The target is a DUF3892 domain-containing protein from Chloroflexota.

Target sequence: MLKPIFSRPKYDGVVEAVHYEDDGQVAWVRAYERRGPTWSDHVLLDRQTLINRLKKGRRFYAGDRNEFQASEFEVSSRIKLVKTKNGEAIVLGKDKAEKDDLGSLPVI

Starting nanobody, numbered sequentially along the chain: QVQLQESGGGLVQAGGSLRLSCVASGRSISGDLMVWFRQAPGKERKFVAAILDGSTVYAESVKGRFTISRDNAKNTVHLQMNSLKPEDTAVYYCHSTDISGYLHYWGKGTQVTVSS

In silico complex, binder last:
């Protein structure tokens, strides 16, 4: 029998790596996304797609897949969207920024 | 030794099309992150398109005009370029990265020139 429906998941996406444009903007990320009760394989999300996910309230964290529990992730800080003078910045764990900055995430 | 070899570049009029190929030898690129970059004279190298398995992303300037695809059986990645503009003129480079991010390979590049 299927388990009953219960509370929302703790997070909806995990970003494991980032590619920046030369000007420092996030170009795209390598991530996993929740698909109902399961997770996607690796996906690439471009900057605008990631922004749209965040604006819709999807909770993304920096992290990696747990090698011993494939449906589990080791996550760190929340990925957030903050306002800037000229738009928005994608940041890791900060409440203010003027440029994209996903911190210590591996750059690919 | 691993080698990436691009081909399919050339001179084309604005509005035209070209199809670039990147053939890998020395290892399988199945499962690699494959990226096309381009570099115009005097400019920095810029991301064009990337593919990982079936997931693709594109630079905003090429969305709707360029399509990246992969043929794992032929160890090849393609970039179909339609509706070409003079601004697309550049040397196009193929790049591969394994899933760990440690192994990186660059092709030698292929020139694309779009005349107005």

All structures and binding outcomes here are computed from modelled complexes, not measured.

## Design 1: L52T, Y58R

In the binder's CDR2, Leu52 packs against target Arg30, His42 and Leu44, while Tyr58 has no steady contact. For this binder, L52T with Y58R is predicted to hinder binding, so the start remains the running best. Thr52 reaches only Leu44, and Arg58 finds no partner. Lost packing at 52 is a plausible cause, though neither mutation is isolated.

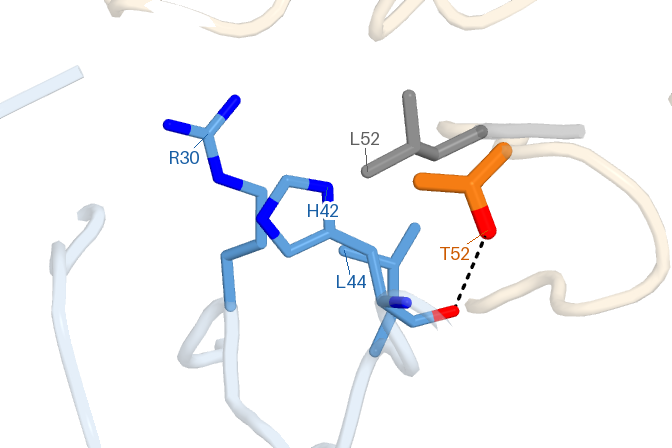
L52T beside target Arg30, His42 and Leu44, with the old side chain gray, the new one orange and target residues blue. Here and below, any dashes link polar atoms that lie close in one sampled model; the text goes by what most predictions agree on, which may be fewer bonds.

## Design 2: S55A, V57L

CDR2's Ser55 touches target Val43 and Leu44 and hydrogen-bonds to the Leu44 backbone. Binder Val57 rests on target Trp28, Leu44, Leu45 and Asp46. Put simply, the pair is predicted to make this binder stick much less tightly, and it is dropped. No reliable pose emerges. Removing the serine hydroxyl while enlarging a close neighbor may disrupt the fit.

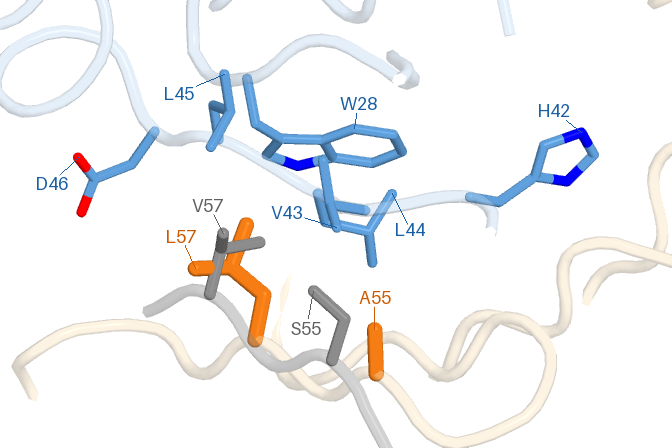
S55A and V57L near target Trp28 and the stretch from His42 to Asp46.

## Design 3: V57L, Y58R

These mutations replace the well-packed Val57 and its non-contacting neighbor Tyr58. With both, the binder may well bind less avidly in the model, so the start stands. Leu57 loses target Leu45, and Arg58 still has no partner. Binder Ala50 also stops packing on target Trp28, as does Ser55 on Leu44, suggesting that the longer leucine pushes CDR2 out of place.

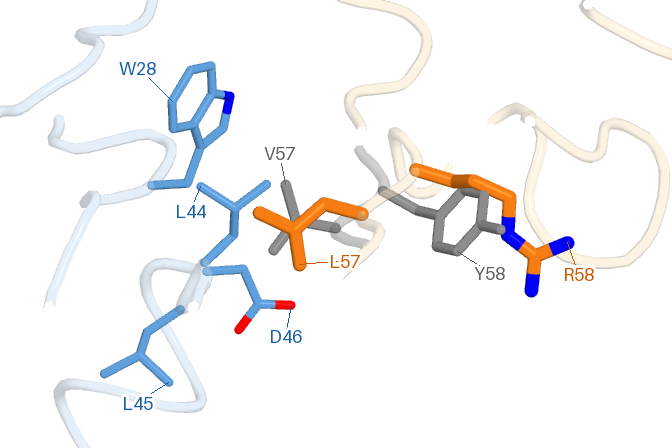
V57L and Y58R with target Trp28, Leu44, Leu45 and Asp46.

## Design 4: S30A, L33E, L52V

In CDR1, Ser30 has no steady contact, while Leu33 sits against target Trp28, Leu44 and Ile108. Binder Leu52 touches target Arg30, His42 and Leu44. The trio is predicted to hinder binding severely and is discarded. The model cannot place this binder confidently. Burying glutamate among hydrophobic side chains could be costly, but three simultaneous mutations leave the cause open.

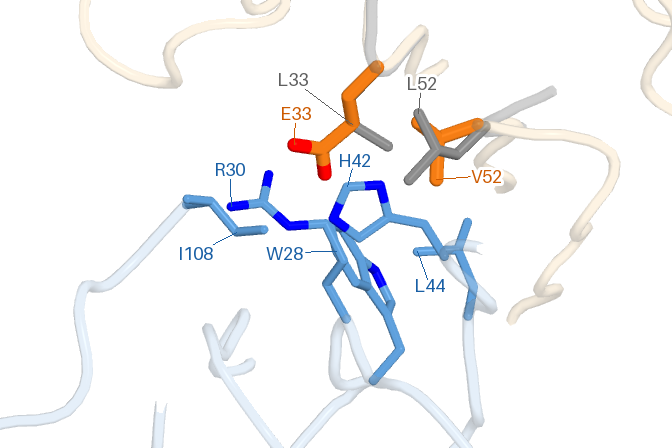
L33E and L52V laid onto the earlier pose, with target Trp28, Arg30, His42, Leu44 and Ile108.

## Design 5: D53Y, T97R

Neither Asp53 in CDR2 nor Thr97 in CDR3 touches the target consistently. Put simply, D53Y with T97R is predicted to make the binder stick more tightly, giving a new running best. Tyr53 packs on target Asp41 and His42, and Arg97 reaches target Ile108. These gains seem to outweigh binder Leu33 slipping off Ile108 and Ala50 loosening from Trp28.

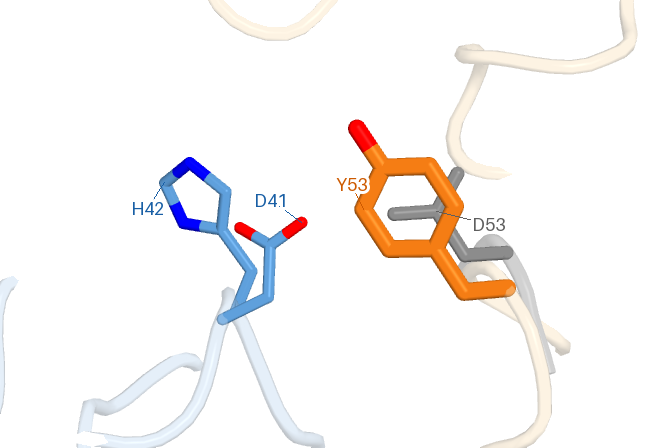
D53Y beside target Asp41 and His42.

## Design 6: L33E, L52V

Binder Leu33 now packs on target Trp28 and Leu44, and Leu52 on Arg30, His42 and Leu44. With L33E and L52V, the binder is expected to bind far less avidly, so design 5 stays. Glu33 forms a salt bridge with target Arg30 but loses Leu44. Val52 loses Arg30, and binder Ile99 loses its backbone hydrogen bond to that arginine. The new charge pair apparently cannot repay those losses.

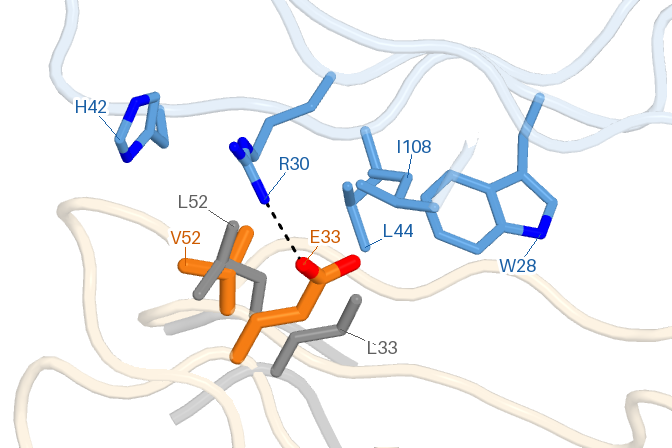
L33E and L52V among target Trp28, Arg30, His42, Leu44 and Ile108.

## Design 7: A50F, I51E, V57Y

In CDR2, Ala50 only grazes target Trp28 and Leu44, Ile51 grazes Leu44, and Val57 packs on Trp28 and Leu44 through Asp46. For this binder, the combination is predicted to hurt binding badly, and it is not kept. No dependable pose is found. Two added rings may crowd Trp28, or Glu51 may unsettle the nanobody's own fold.

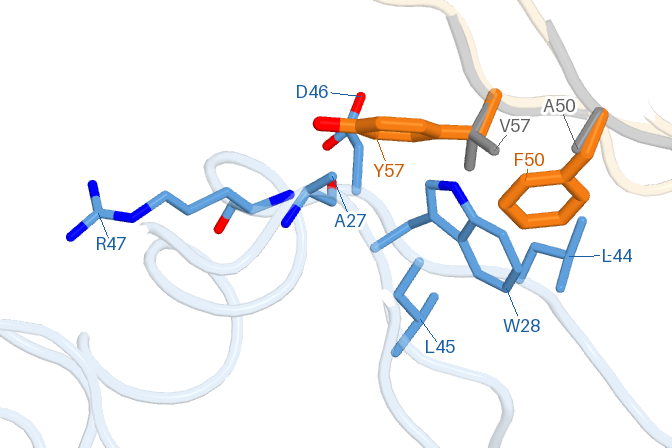
A50F and V57Y laid onto the earlier pose, near target Trp28, Leu44, Leu45 and Asp46.

## Design 8: L52V, D98N, I99V

Binder Leu52 touches target Arg30, His42 and Leu44. In CDR3, Asp98 has no steady partner, while Ile99 packs on His42 and hydrogen-bonds to Arg30 through its backbone. Put simply, these mutations are predicted to tighten binding, and this becomes the running best.

Val52 trades Arg30 for target Val43, Val99 keeps its predecessor's contacts, and Asn98 adds a backbone hydrogen bond to Arg30. Binder Ser55 and Val57 give up packing on target Leu44 and Leu45, respectively. Credit cannot be divided, but valine's acceptance at 52 points to Glu33 as the likelier problem in designs 4 and 6.

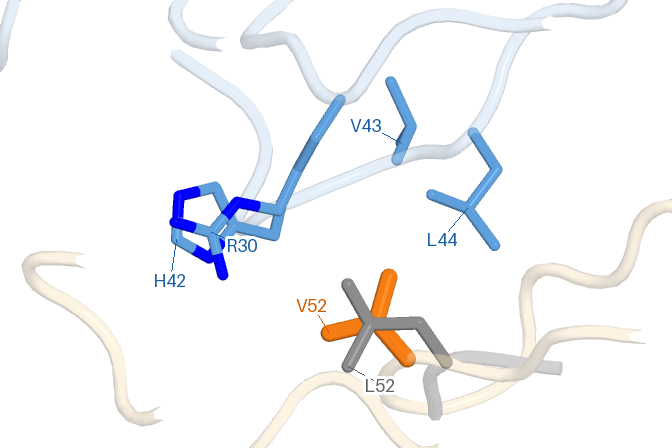
L52V with target Arg30, His42, Val43 and Leu44.

## Design 9: Y102R

CDR3's Tyr102 makes no lasting target contact. With Y102R, the binder may well bind more avidly in the model, and it takes over as the running best. Arg102 forms a salt bridge with Glu67 in a target loop. That charge pairing probably explains the gain, even though binder Phe37 stops packing on target His19.

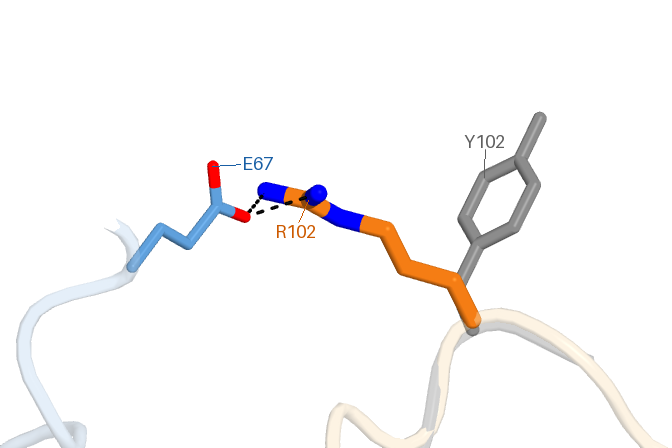
Y102R beside target Glu67.

## Design 10: R97M, R102N

Binder Arg97 packs on target Ile108, and Arg102 pairs with target Glu67. For this binder, R97M with R102N is predicted to be roughly binding-neutral, so design 9 stays. Met97 keeps Ile108 and adds target Arg30, while Asn102 has no steady contact. The extra packing may offset the lost salt bridge.

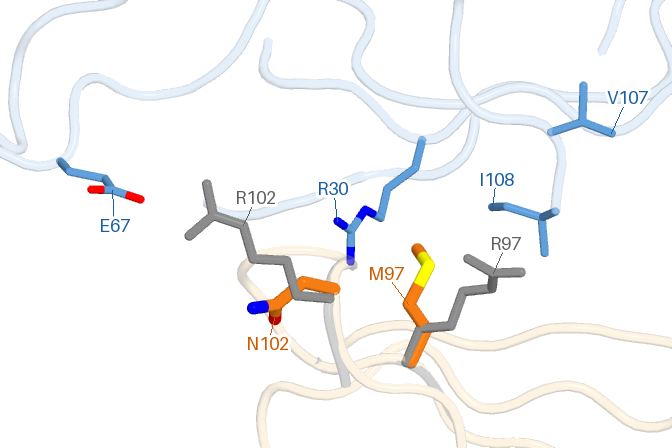
R97M and R102N with target Arg30, Glu67, Val107 and Ile108.

## Design 11: Y53D

Binder Tyr53 lies against target Asp41 and His42. Put simply, restoring aspartate is predicted to make the binder stick much less tightly, so tyrosine stays. Asp53 hydrogen-bonds to the His42 backbone but puts its negative charge beside Asp41. Binder Phe37 regains target His19, yet Leu33 and Asn98 lose their Arg30 contacts and Val52 loses Val43. Repulsion and the missing ring probably both matter, which supports a role for D53Y in design 5.

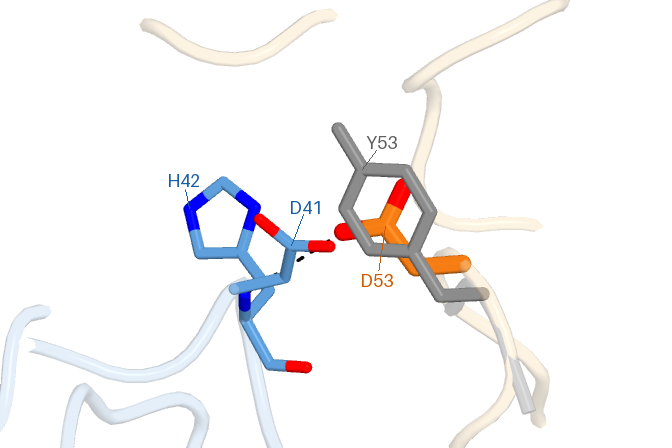
Y53D next to target Asp41 and His42.

## Design 12: A50S, Y53K, N98E

Binder Ala50 touches target Trp28, Tyr53 covers Asp41 and His42, and the Asn98 backbone bonds to Arg30. With all three mutations, the binder is expected to bind far less avidly, and none is kept. Lys53 and Glu98 look complementary to target Asp41 and Arg30, yet no convincing pose forms. Local shape may matter more than charge matching, though no single mutation can be blamed.

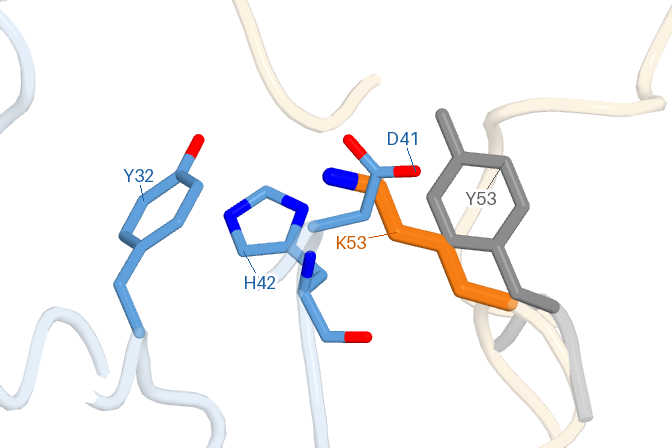
Y53K laid onto the earlier pose, with target Tyr32, Asp41 and His42.

## Design 13: Y53H

This mutation changes the ring that packs on target Asp41 and His42. For this binder, Y53H is predicted to be about binding-neutral, and Tyr53 is retained. His53 keeps both contacts, suggesting that a flat ring without negative charge suffices and that tyrosine's hydroxyl is dispensable.

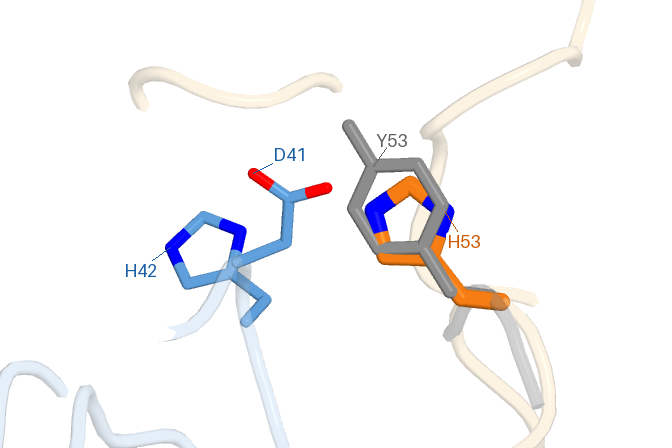
Y53H against target Asp41 and His42.

## Design 14: S30A

Ser30 in the binder's CDR1 has no regular target partner. Put simply, S30A is predicted to leave the binder sticking much as before, so the running best is unchanged. Ala30 makes no steady contact either, so this mutation probably contributed little in design 4.

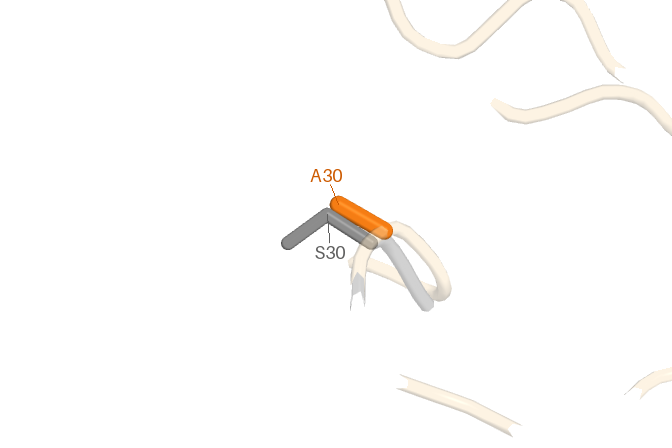
S30A, with no target residue close enough to be drawn.

## Design 15: N98W

Binder Asn98 hydrogen-bonds to target Arg30 through its backbone. With N98W, the binder may well bind less avidly in the model, so asparagine stays. Trp98 only brushes Arg30, binder Val99 loses target His42, and the Arg102 salt bridge disappears. Binder Glu44 also approaches the like-charged target Asp22. The bulky ring probably shifts CDR3, showing how a side chain can affect a backbone contact.

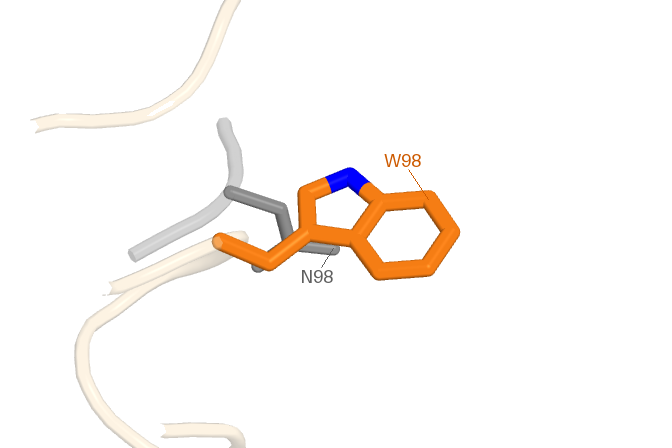
N98W, with no target residue near enough to show.

## Design 16: Y53D, N98P

Binder Tyr53 packs on target Asp41 and His42, and Asn98 bonds to Arg30. For this binder, the pair is predicted to hinder binding and is dropped. Asp53 hydrogen-bonds to His42 but again sits close to Asp41, and Pro98 has no steady contact. The Arg102 salt bridge goes, and binder Val99 gains packing on target Arg30 as Leu33 loses it. Charge repulsion probably contributes, but the contacts do not clearly explain why the penalty is milder than for Y53D alone.

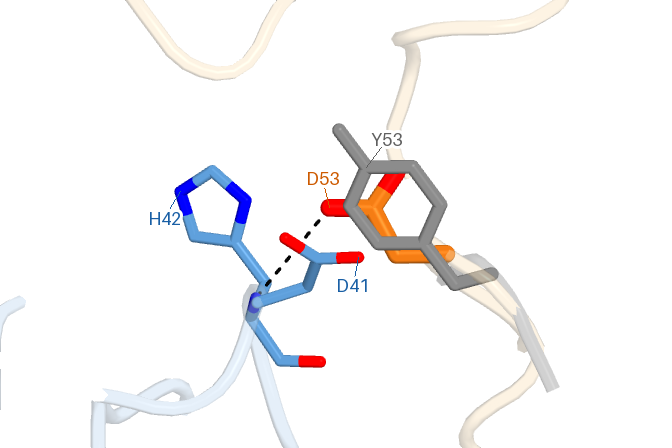
Y53D with target Asp41 and His42.

## What this target wants

The overall best is design 9, carrying L52V, D53Y, T97R, D98N, I99V and Y102R. It has a confidently modelled interface and is predicted to bind far better than the start.

Final sequence: QVQLQESGGGLVQAGGSLRLSCVASGRSISGDLMVWFRQAPGKERKFVAAIVYGSTVYAESVKGRFTISRDNAKNTVHLQMNSLKPEDTAVYYCHSRNVSGRLHYWGKGTQVTVSS

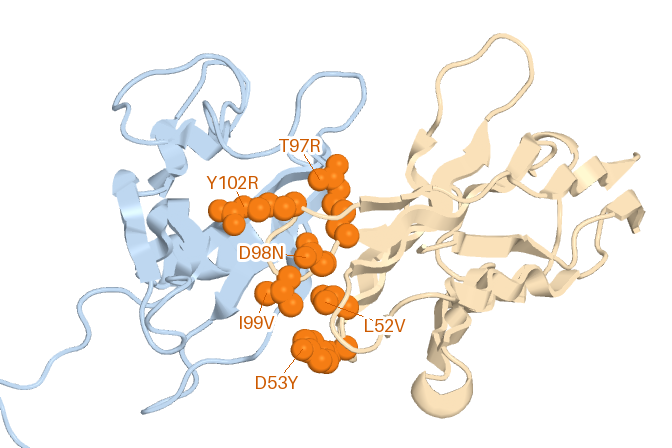
The final complex, with the target pale blue, the binder pale orange and the mutated side chains as orange spheres.

The predictions favor compact hydrophobic side chains around target Trp28 and Leu44: binder Leu33, Ala50, Val52 and Val57, with Ser55 bonding to the Leu44 backbone. At binder position 53 they favor a ring, tyrosine or histidine, against target Asp41 and His42.

In CDR3, they favor Asn98 and Val99 presenting their backbones to target Arg30, a long side chain at 97 against Ile108, and Arg102 opposite Glu67, although Met97 with Asn102 does about as well. In the final model, the binder's framework adds Phe47 against target His19 and Trp28, and a salt bridge from Lys46 to target Asp22.

The predictions argue against aspartate at binder position 53 and tryptophan at 98. Less certainly, since these came only in combinations, they discourage glutamate at 33, threonine at 52 and extra bulk at 50 or 57.